The starting design was a 70-residue minibinder with three helices, directed at an SsgA family sporulation/cell division regulator from Streptosporangiaceae. All structures and binding effects described here were computed rather than measured.

Target sequence: MSNREITKGITLWPTDRPDYPLAAVLSYRVSDPYAVRLAFVQGRKETVVYGFARMLLAAGLLDRAGQGDVTVAPHEEVDDYLVLTVTPEHGYPFALYAQREAVQDFLDRAFGLVPLGREYEHLDVNAAITALLREVAP

Starting binder sequence: RRYSSSERRQLAILRALFNMFPFENGVILDPSERELRKILRELRERVRDKDLSLSEIRAELEDIYRSYVR

Backbone model:
């Protein structure tokens, strides 16, 4: 039960080079109920992974959201698209078009798995804090 | 990947804890990985050499979180 996962393969188009689409995967796990992952994929290998709030992705469908490595916003003119901006640790922000319907489908499935407001049922906060402080160095 | 599996696990746990806090002014605060590392270091400094309860540690984390609201 706690290891259940939703995955969705999506295509992303760099806003400055839309002729060069990128393959990516959105994923959501019950064991990490507040977060989603966006992984860029080449072949079957994940090359770069961004983790961010599920609610950031959901809010971004309606209005610009995010202040960190990832921002999400509706496309200013074309309702079918969103603009995702990802910022690599050692690089400049990289903006991508994503299909709204693909992101919405992923979120519908993720919220179907763990409804909004029920995330706390899948996370033991005290155990998480203890684990955070215990794992100082491997 | 550039970080140990232990550090990546710590950052994932920290992100999960941050995402439980309500957002302010319609903005969901979701620190970058770089910012999460800074937050983790600051939390360790705040709790080092202190006999804090888990609820007190949670309060320290929330205080750090609120500093990023601005």
């Amino acid at each position: 039960m706690s290891n259940r996962e939703i995955t969705k393969g999506i295509t992303l188009w760099p806003t400055d080079r839309p002729d060069y689409p990128l393959a990516a995967v959105l994923s959501y796990r019950v064991s990490d109920p507040y977060a989603v992952r966006l992984a860029f994929v080449q072949g079957r290998k994940e090359t770069v992974v961004y983790g961010f709030a599920r609610m950031l992705l959901a809010a971004g469908l309606l209005d610009r959201a995010g202040q960190g490595d990832v921002t999400v916003a509706p496309h200013e003119e074309v309702d079918d698209y969103l603009v995702l901006t990802v910022t690599p640790e050692h690089g400049y922000p990289f903006a991508l078009y994503a299909q709204r319907e693909a992101v919405q489908d992923f979120l519908d499935r993720a919220f179907g798995l763990v409804p909004l407001g029920r995330e706390y049922e899948h996370l033991d906060v005290n155990a998480a804090i203890t684990a955070l402080l215990r794992e100082v160095a491997p | 990947r550039r970080y140990s599996s232990s550090e990546r696990r710590q950052l994932a746990i920290l992100r999960a804890l941050f995402n439980m806090f309500p957002f302010e002014n319609g903005v969901i605060l979701d620190p970058s990985e770089r910012e999460l590392r800074k937050i983790l270091r600051e939390l360790r400094e705040r709790v080092r050499d202190k006999d804090l309860s888990l609820s007190e540690i949670r309060a320290e984390l929330e205080d750090i979180y609120r500093s990023y609201v601005r």

The binder gathered nonpolar side chains, including I13, L14, L17, L40, L54 and I57, around the target helix bearing V125, A128, I129, L132 and L133. Binder N19 and M20 lay against target Y34, while the loop after helix 1 crossed target F52, A53, M55 and L56. Binder S32 and E33 reached target D69, and binder R37 formed a salt bridge with target E89. Each round was compared with the baseline, the best design up to that point.

## Round 1

The helix 1 swaps Q10→D and A16→S gave higher predicted affinity and became the baseline. D10 kept the contact with target L132 and formed a salt bridge with R134, although it sat near the like-charged E135 and lost a hydrogen bond to its backbone. S16 hydrogen-bonded to target D32, which alanine had only grazed. Either new polar pairing may have helped.

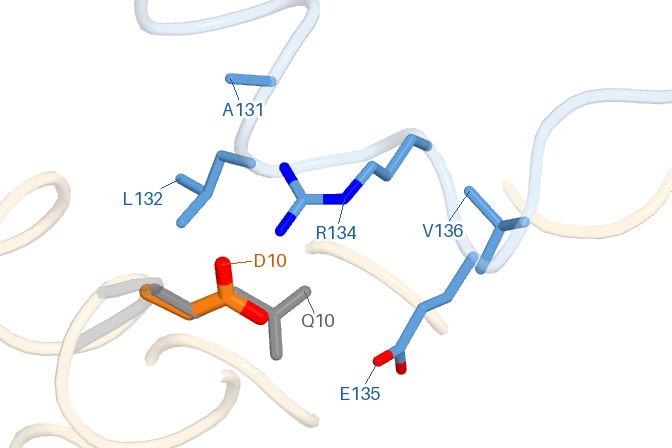
Q10→D near target L132, R134 and E135, with the old side chain gray, the new one orange and target residues blue. These views use one predicted model apiece and draw its polar contacts as dashes; the description keeps to bonds found in a majority of the models.

## Round 2

With I28→Y, R44→Y and R58→Y, predicted affinity was much lower, and no reliable binding pose emerged. Loop residue I28 had packed against target M55 and L56, and R58 against V125 and I129. R44 had bonded to target E135 and the L132 backbone. Three rigid rings may have fitted poorly, and tyrosine could not replace the R44 salt bridge.

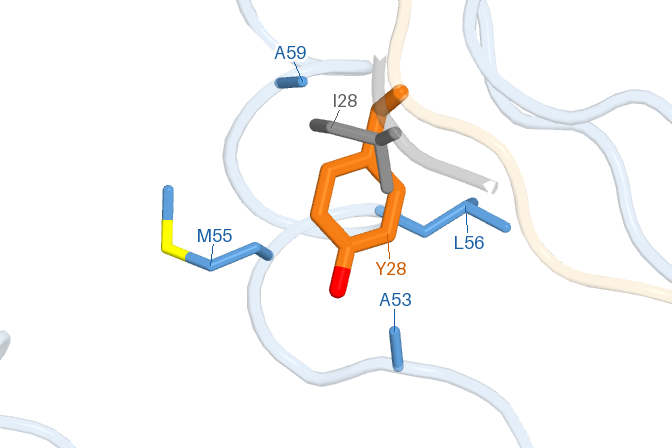
I28→Y beside target A53, M55, L56 and A59.

## Round 3

S16→F alone left predicted affinity far lower, and the binder could not be placed with confidence. Phenylalanine could not reproduce the serine's hydrogen bond to target D32. Since alanine had been accommodated here, the ring's bulk was probably also a problem.

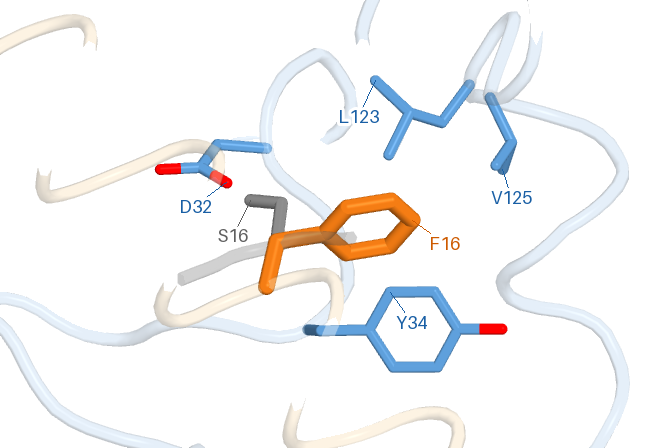
S16→F among target D32, Y34, L123 and V125.

## Round 4

Combining S16→H, M20→Y, L43→Y and L54→S produced much lower predicted affinity and an unresolved binding mode. Binder M20 had contacted target Y34, L123 and V125, L43 had met L133, and L54 had covered N126 and I129. The swaps could not be separated, but a second ring at position 16 was consistent with limited room beside target D32.

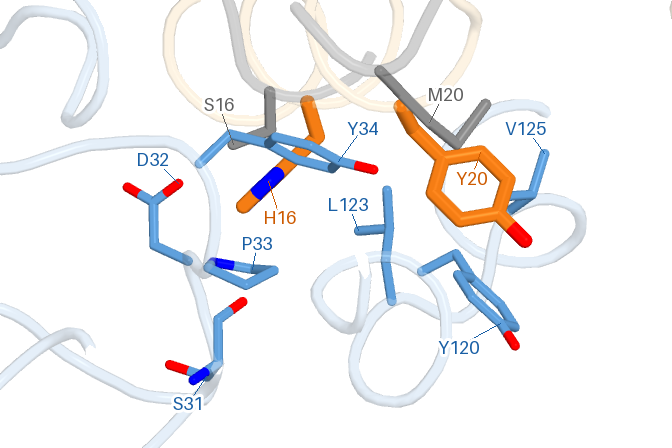
M20→Y and S16→H near target D32, Y34, Y120, L123 and V125.

## Round 5

After the single helix 3 swap I57→K, predicted affinity was higher, and the lysine was carried forward. It packed against target I129 and L133, just as isoleucine had. Lysine's long aliphatic stem can cover nonpolar surface while its charge stays in water, but the unchanged contacts did not explain the gain.

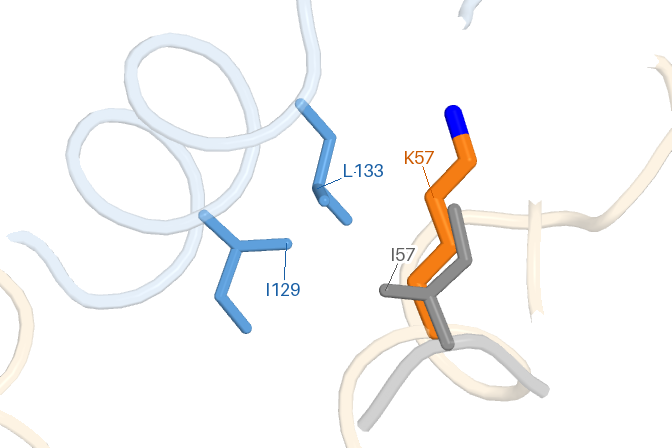
I57→K against target I129 and L133.

## Round 6

R1→Q, I13→F and D49→F together made predicted affinity far lower, leaving no dependable model of the complex. Binder R1 had no steady partner and D49 only brushed target V136, whereas I13 had packed on A128 and L132. Crowding by the ring at position 13 was a plausible but unisolated cause.

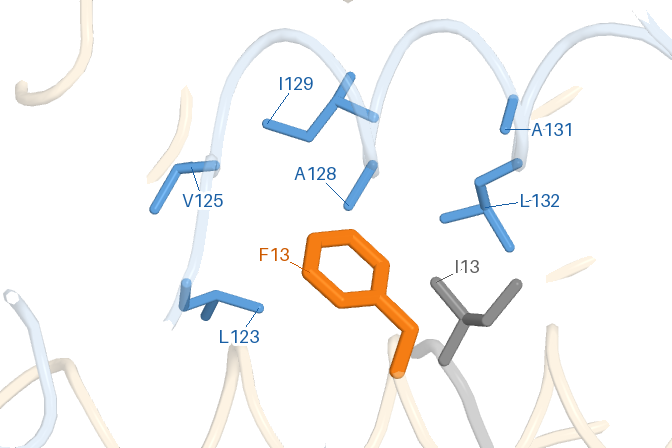
I13→F near target A128, I129, A131 and L132.

## Round 7

For R1→Q, M20→Y and S32→A, predicted affinity was essentially unchanged, so the baseline stood. Y20 kept methionine's contacts with target Y34, L123 and V125 and also reached Y120. Binder A32 still met target G68, and Q1 stayed clear of the interface. The tolerance of Y20 and Q1 suggested that other swaps drove the losses in rounds 4 and 6.

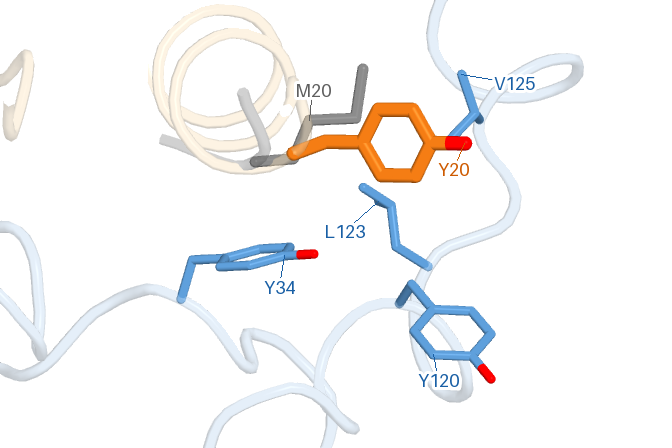
M20→Y among target Y34, Y120, L123 and V125.

## Round 8

The pair L14→V and E33→P gave much lower predicted affinity, with the binder's placement uncertain. L14 had packed on target L132, which the shorter valine might not reach. E33, early in helix 2, had made a backbone hydrogen bond to target D69. Proline lacks an amide hydrogen and might have disrupted that bond, despite removing a charge close to target D69 and E89.

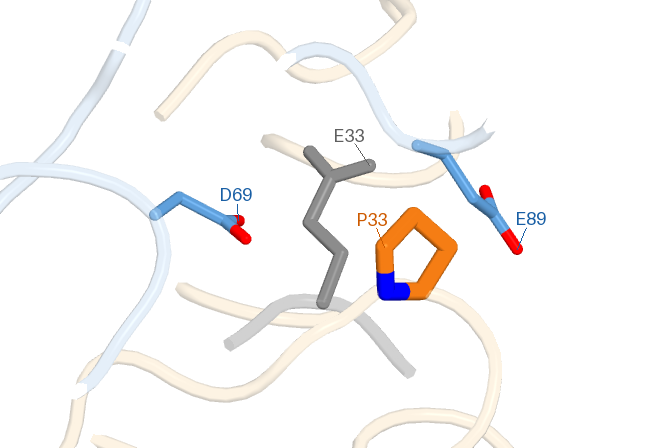
E33→P near target D69 and E89, with the variant laid onto the earlier design's pose.

## Round 9

With D10→E, D30→P and R44→Q, predicted affinity was far lower and no convincing complex formed. D10 had rested on target L132. Loop residue D30 had packed on target F52 and L56 and hydrogen-bonded to the A53 backbone. Proline may have distorted this loop, while glutamine removed the charge through which binder R44 had paired with target E135.

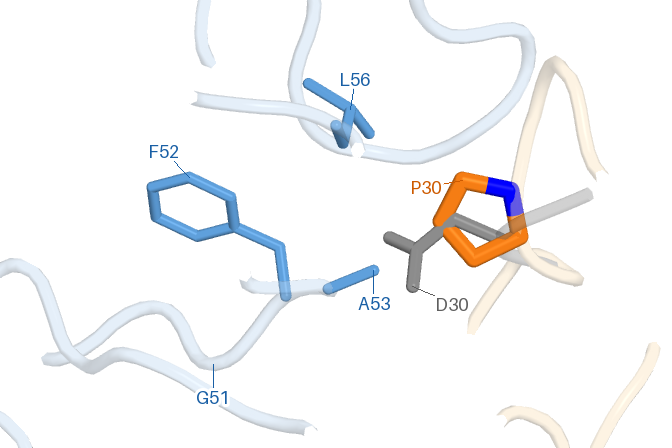
D30→P near target G51, F52, A53 and L56, with the variant superposed on the earlier design's pose.

## Round 10

I13→L, S32→N, D49→I and R58→N yielded much lower predicted affinity and no trustworthy pose. Leucine changed the branching where I13 had met target A128 and L132, and asparagine shortened the side chain that had reached V125 and I129 from position 58. Binder S32 had touched target G68, and D49 was peripheral. No single swap could be blamed.

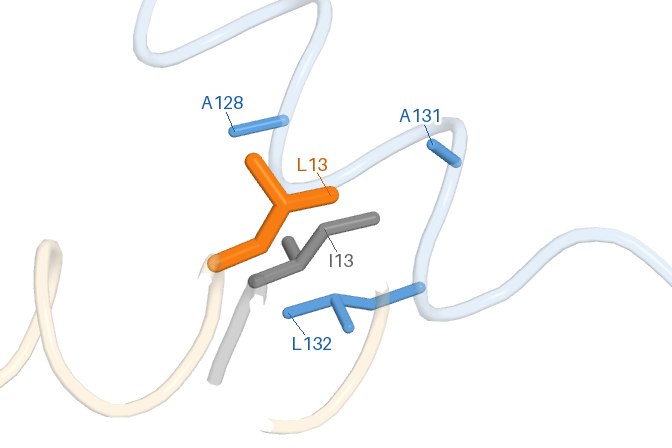
I13→L beside target A128, A131 and L132.

## Round 11

A variant with R1→S, M20→W and L54→Y had lower predicted affinity. W20 retained target Y34, L123 and V125 as partners, and S1 made no lasting contact. Y54 kept the packing on target N126, hydrogen-bonded to it and reached I129. The contacts did not account for the decline.

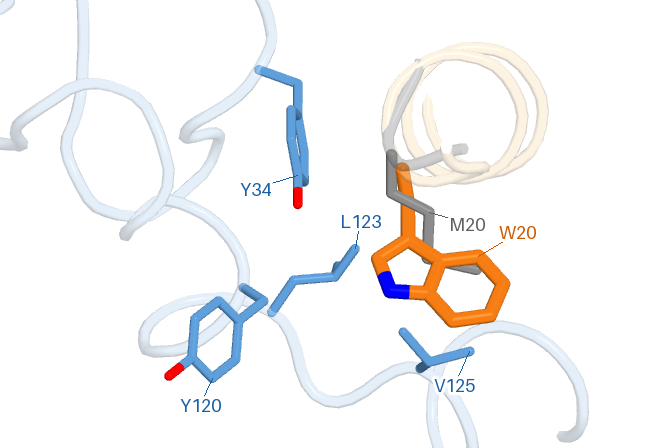
M20→W among target Y34, Y120, L123 and V125.

## Round 12

When F23→Q, D30→N and E33→N were combined, predicted affinity was higher, establishing a new baseline. N30 stayed on target F52 but exchanged its A53 and L56 contacts for hydrogen bonds to D69 and the G51 backbone. It also paired backbone to backbone with target Q67 and D69, as binder I28 did with Q67.

Binder N19 picked up the hydrogen bond to the target A53 backbone. Q23 made no steady contact, N33 lost the earlier bond to target D69, and binder R37 lost its salt bridge to E89. Removing two negative charges near acidic target loops may have allowed the new arrangement.

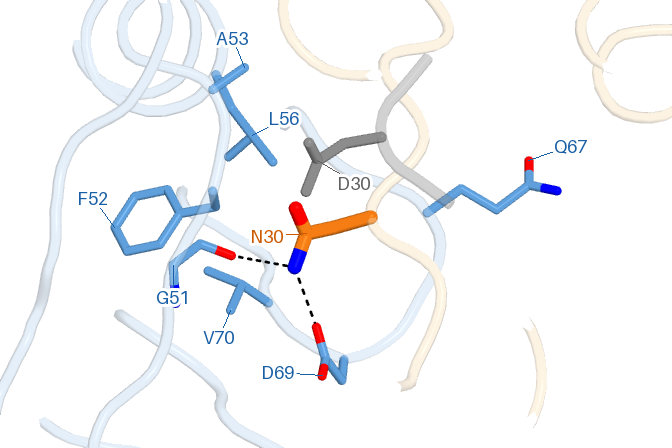
D30→N near target G51, F52, A53, Q67 and D69.

## Round 13

On its own, V47→L in helix 2 gave lower predicted affinity. Both side chains packed on target L133. Elsewhere, binder R15 lost its hydrogen bond to the target G51 backbone and D10 approached the like-charged E135, so the longer side chain may have shifted the binder unfavorably in this background.

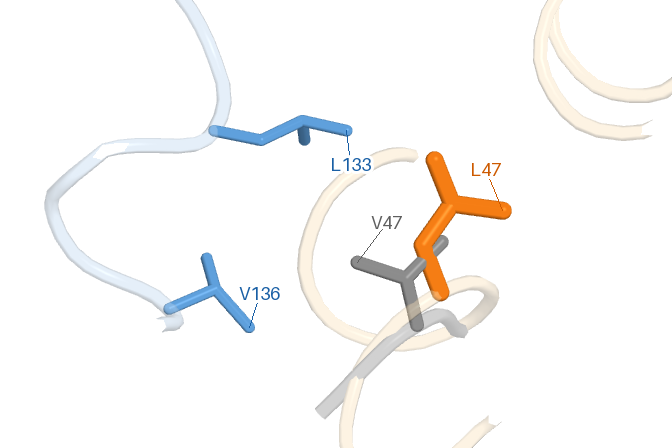
V47→L beside target L133 and V136.

## Round 14

R1→H, L17→I, V47→L and R48→Y resulted in far lower predicted affinity. In helix 1, I17 kept target A128 but traded V125 for I129. Binder H1 grazed target H90, L47 stayed on L133, and Y48 packed on V136 and P138. The drop exceeded that of V47→L alone, possibly because β-branched isoleucine suited the packing at position 17 less well.

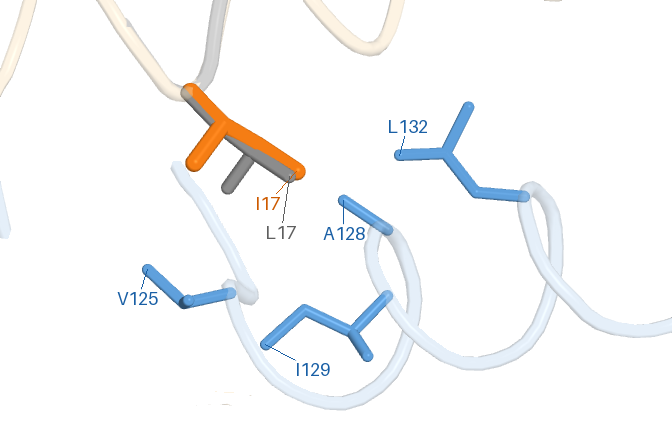
L17→I among target V125, A128, I129 and L132.

## Round 15

With K38→A, V47→L, L54→D and Y68→E, predicted affinity was higher, and all four swaps entered the baseline. D54 added a hydrogen bond to target N126, which leucine had only packed against, and binder R58 bonded to N126 too. E68 made a backbone hydrogen bond to target Q67, which tyrosine had scarcely touched. Binder A38 stayed off the interface and L47 remained on target L133. Given round 13, the new polar contacts were likelier sources of the gain than L47.

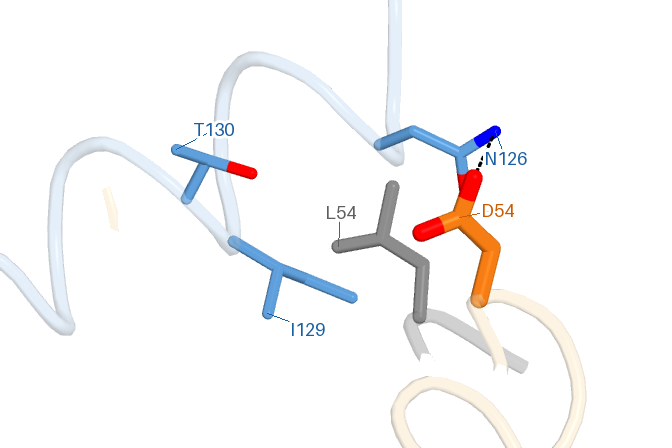
L54→D near target N126, I129 and T130.

## Round 16

The swaps V27→N, N33→Y and V69→N left predicted affinity lower. N27 replaced valine's packing on target Q67 with a hydrogen bond, while binder Y33 and N69 remained marginal. Binder E68 lost its bond to target Q67, Y3 its packing on E89, and N19 its packing on F52. One new hydrogen bond apparently did not offset these losses.

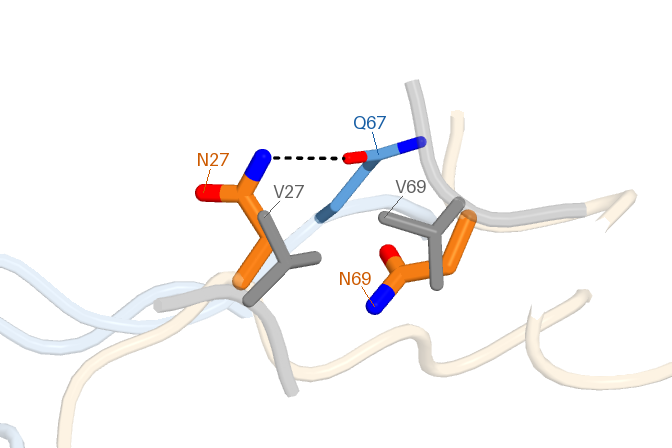
V27→N and V69→N around target Q67.

## Round 17

N19→L, a single swap in helix 1, gave lower predicted affinity. Leucine kept the packing on target Y34, F52 and A53 and added A35, but could not make asparagine's hydrogen bond to the A53 backbone. That bond probably mattered more than extra nonpolar contact, although binder R58 and E68 also lost contacts.

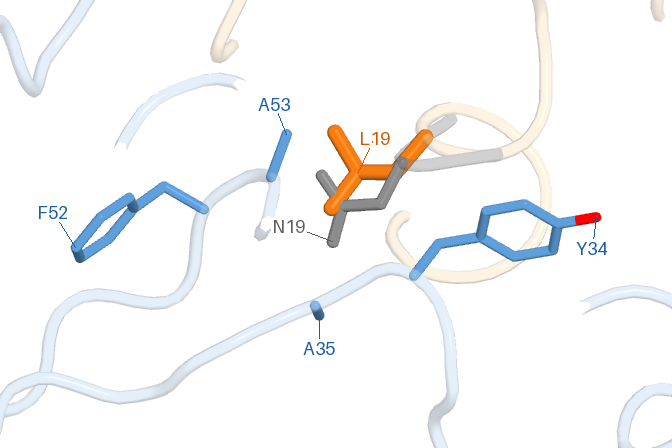
N19→L among target Y34, A35, F52 and A53.

## Final design

The best design came from round 15, with far higher predicted affinity than the start and a confidently modelled interface. It carried Q10→D, A16→S, F23→Q, D30→N, E33→N, K38→A, V47→L, L54→D, I57→K and Y68→E.

Final binder sequence: RRYSSSERRDLAILRSLFNMFPQENGVILNPSNRELRAILRELRERLRDKDLSDSEKRAELEDIYRSEVR

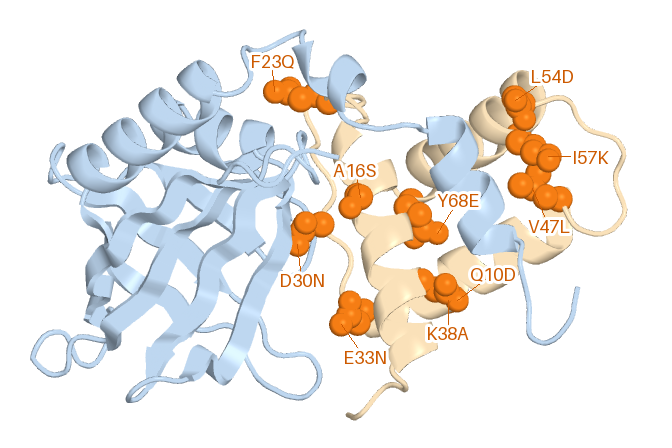
The final complex, with the target pale blue, the binder pale orange and side chains that differ from the start as orange spheres.

The predictions favored aliphatic packing along the target helix from V125 to L133, supplied by binder I13, L14, L17 and L40 and the stems of K57 and R58. Around this core they favored compact polar binder residues: S16 at target D32, N19 at the A53 backbone, N30 at G51 and D69, and D54 at N126. The best design also kept backbone pairing between the binder's loop and target Q67 and D69, and a bond from binder R44 to the target L132 backbone.

The clearest swaps to avoid were a large ring at binder position 16 and leucine in place of N19. With less certainty, because they came in combinations, the predictions also disfavored proline at 30 or 33, replacing I13 or L17, and losing arginine at 44 or 58. Added bulk often accompanied lower predicted affinity, although position 20 tolerated tyrosine.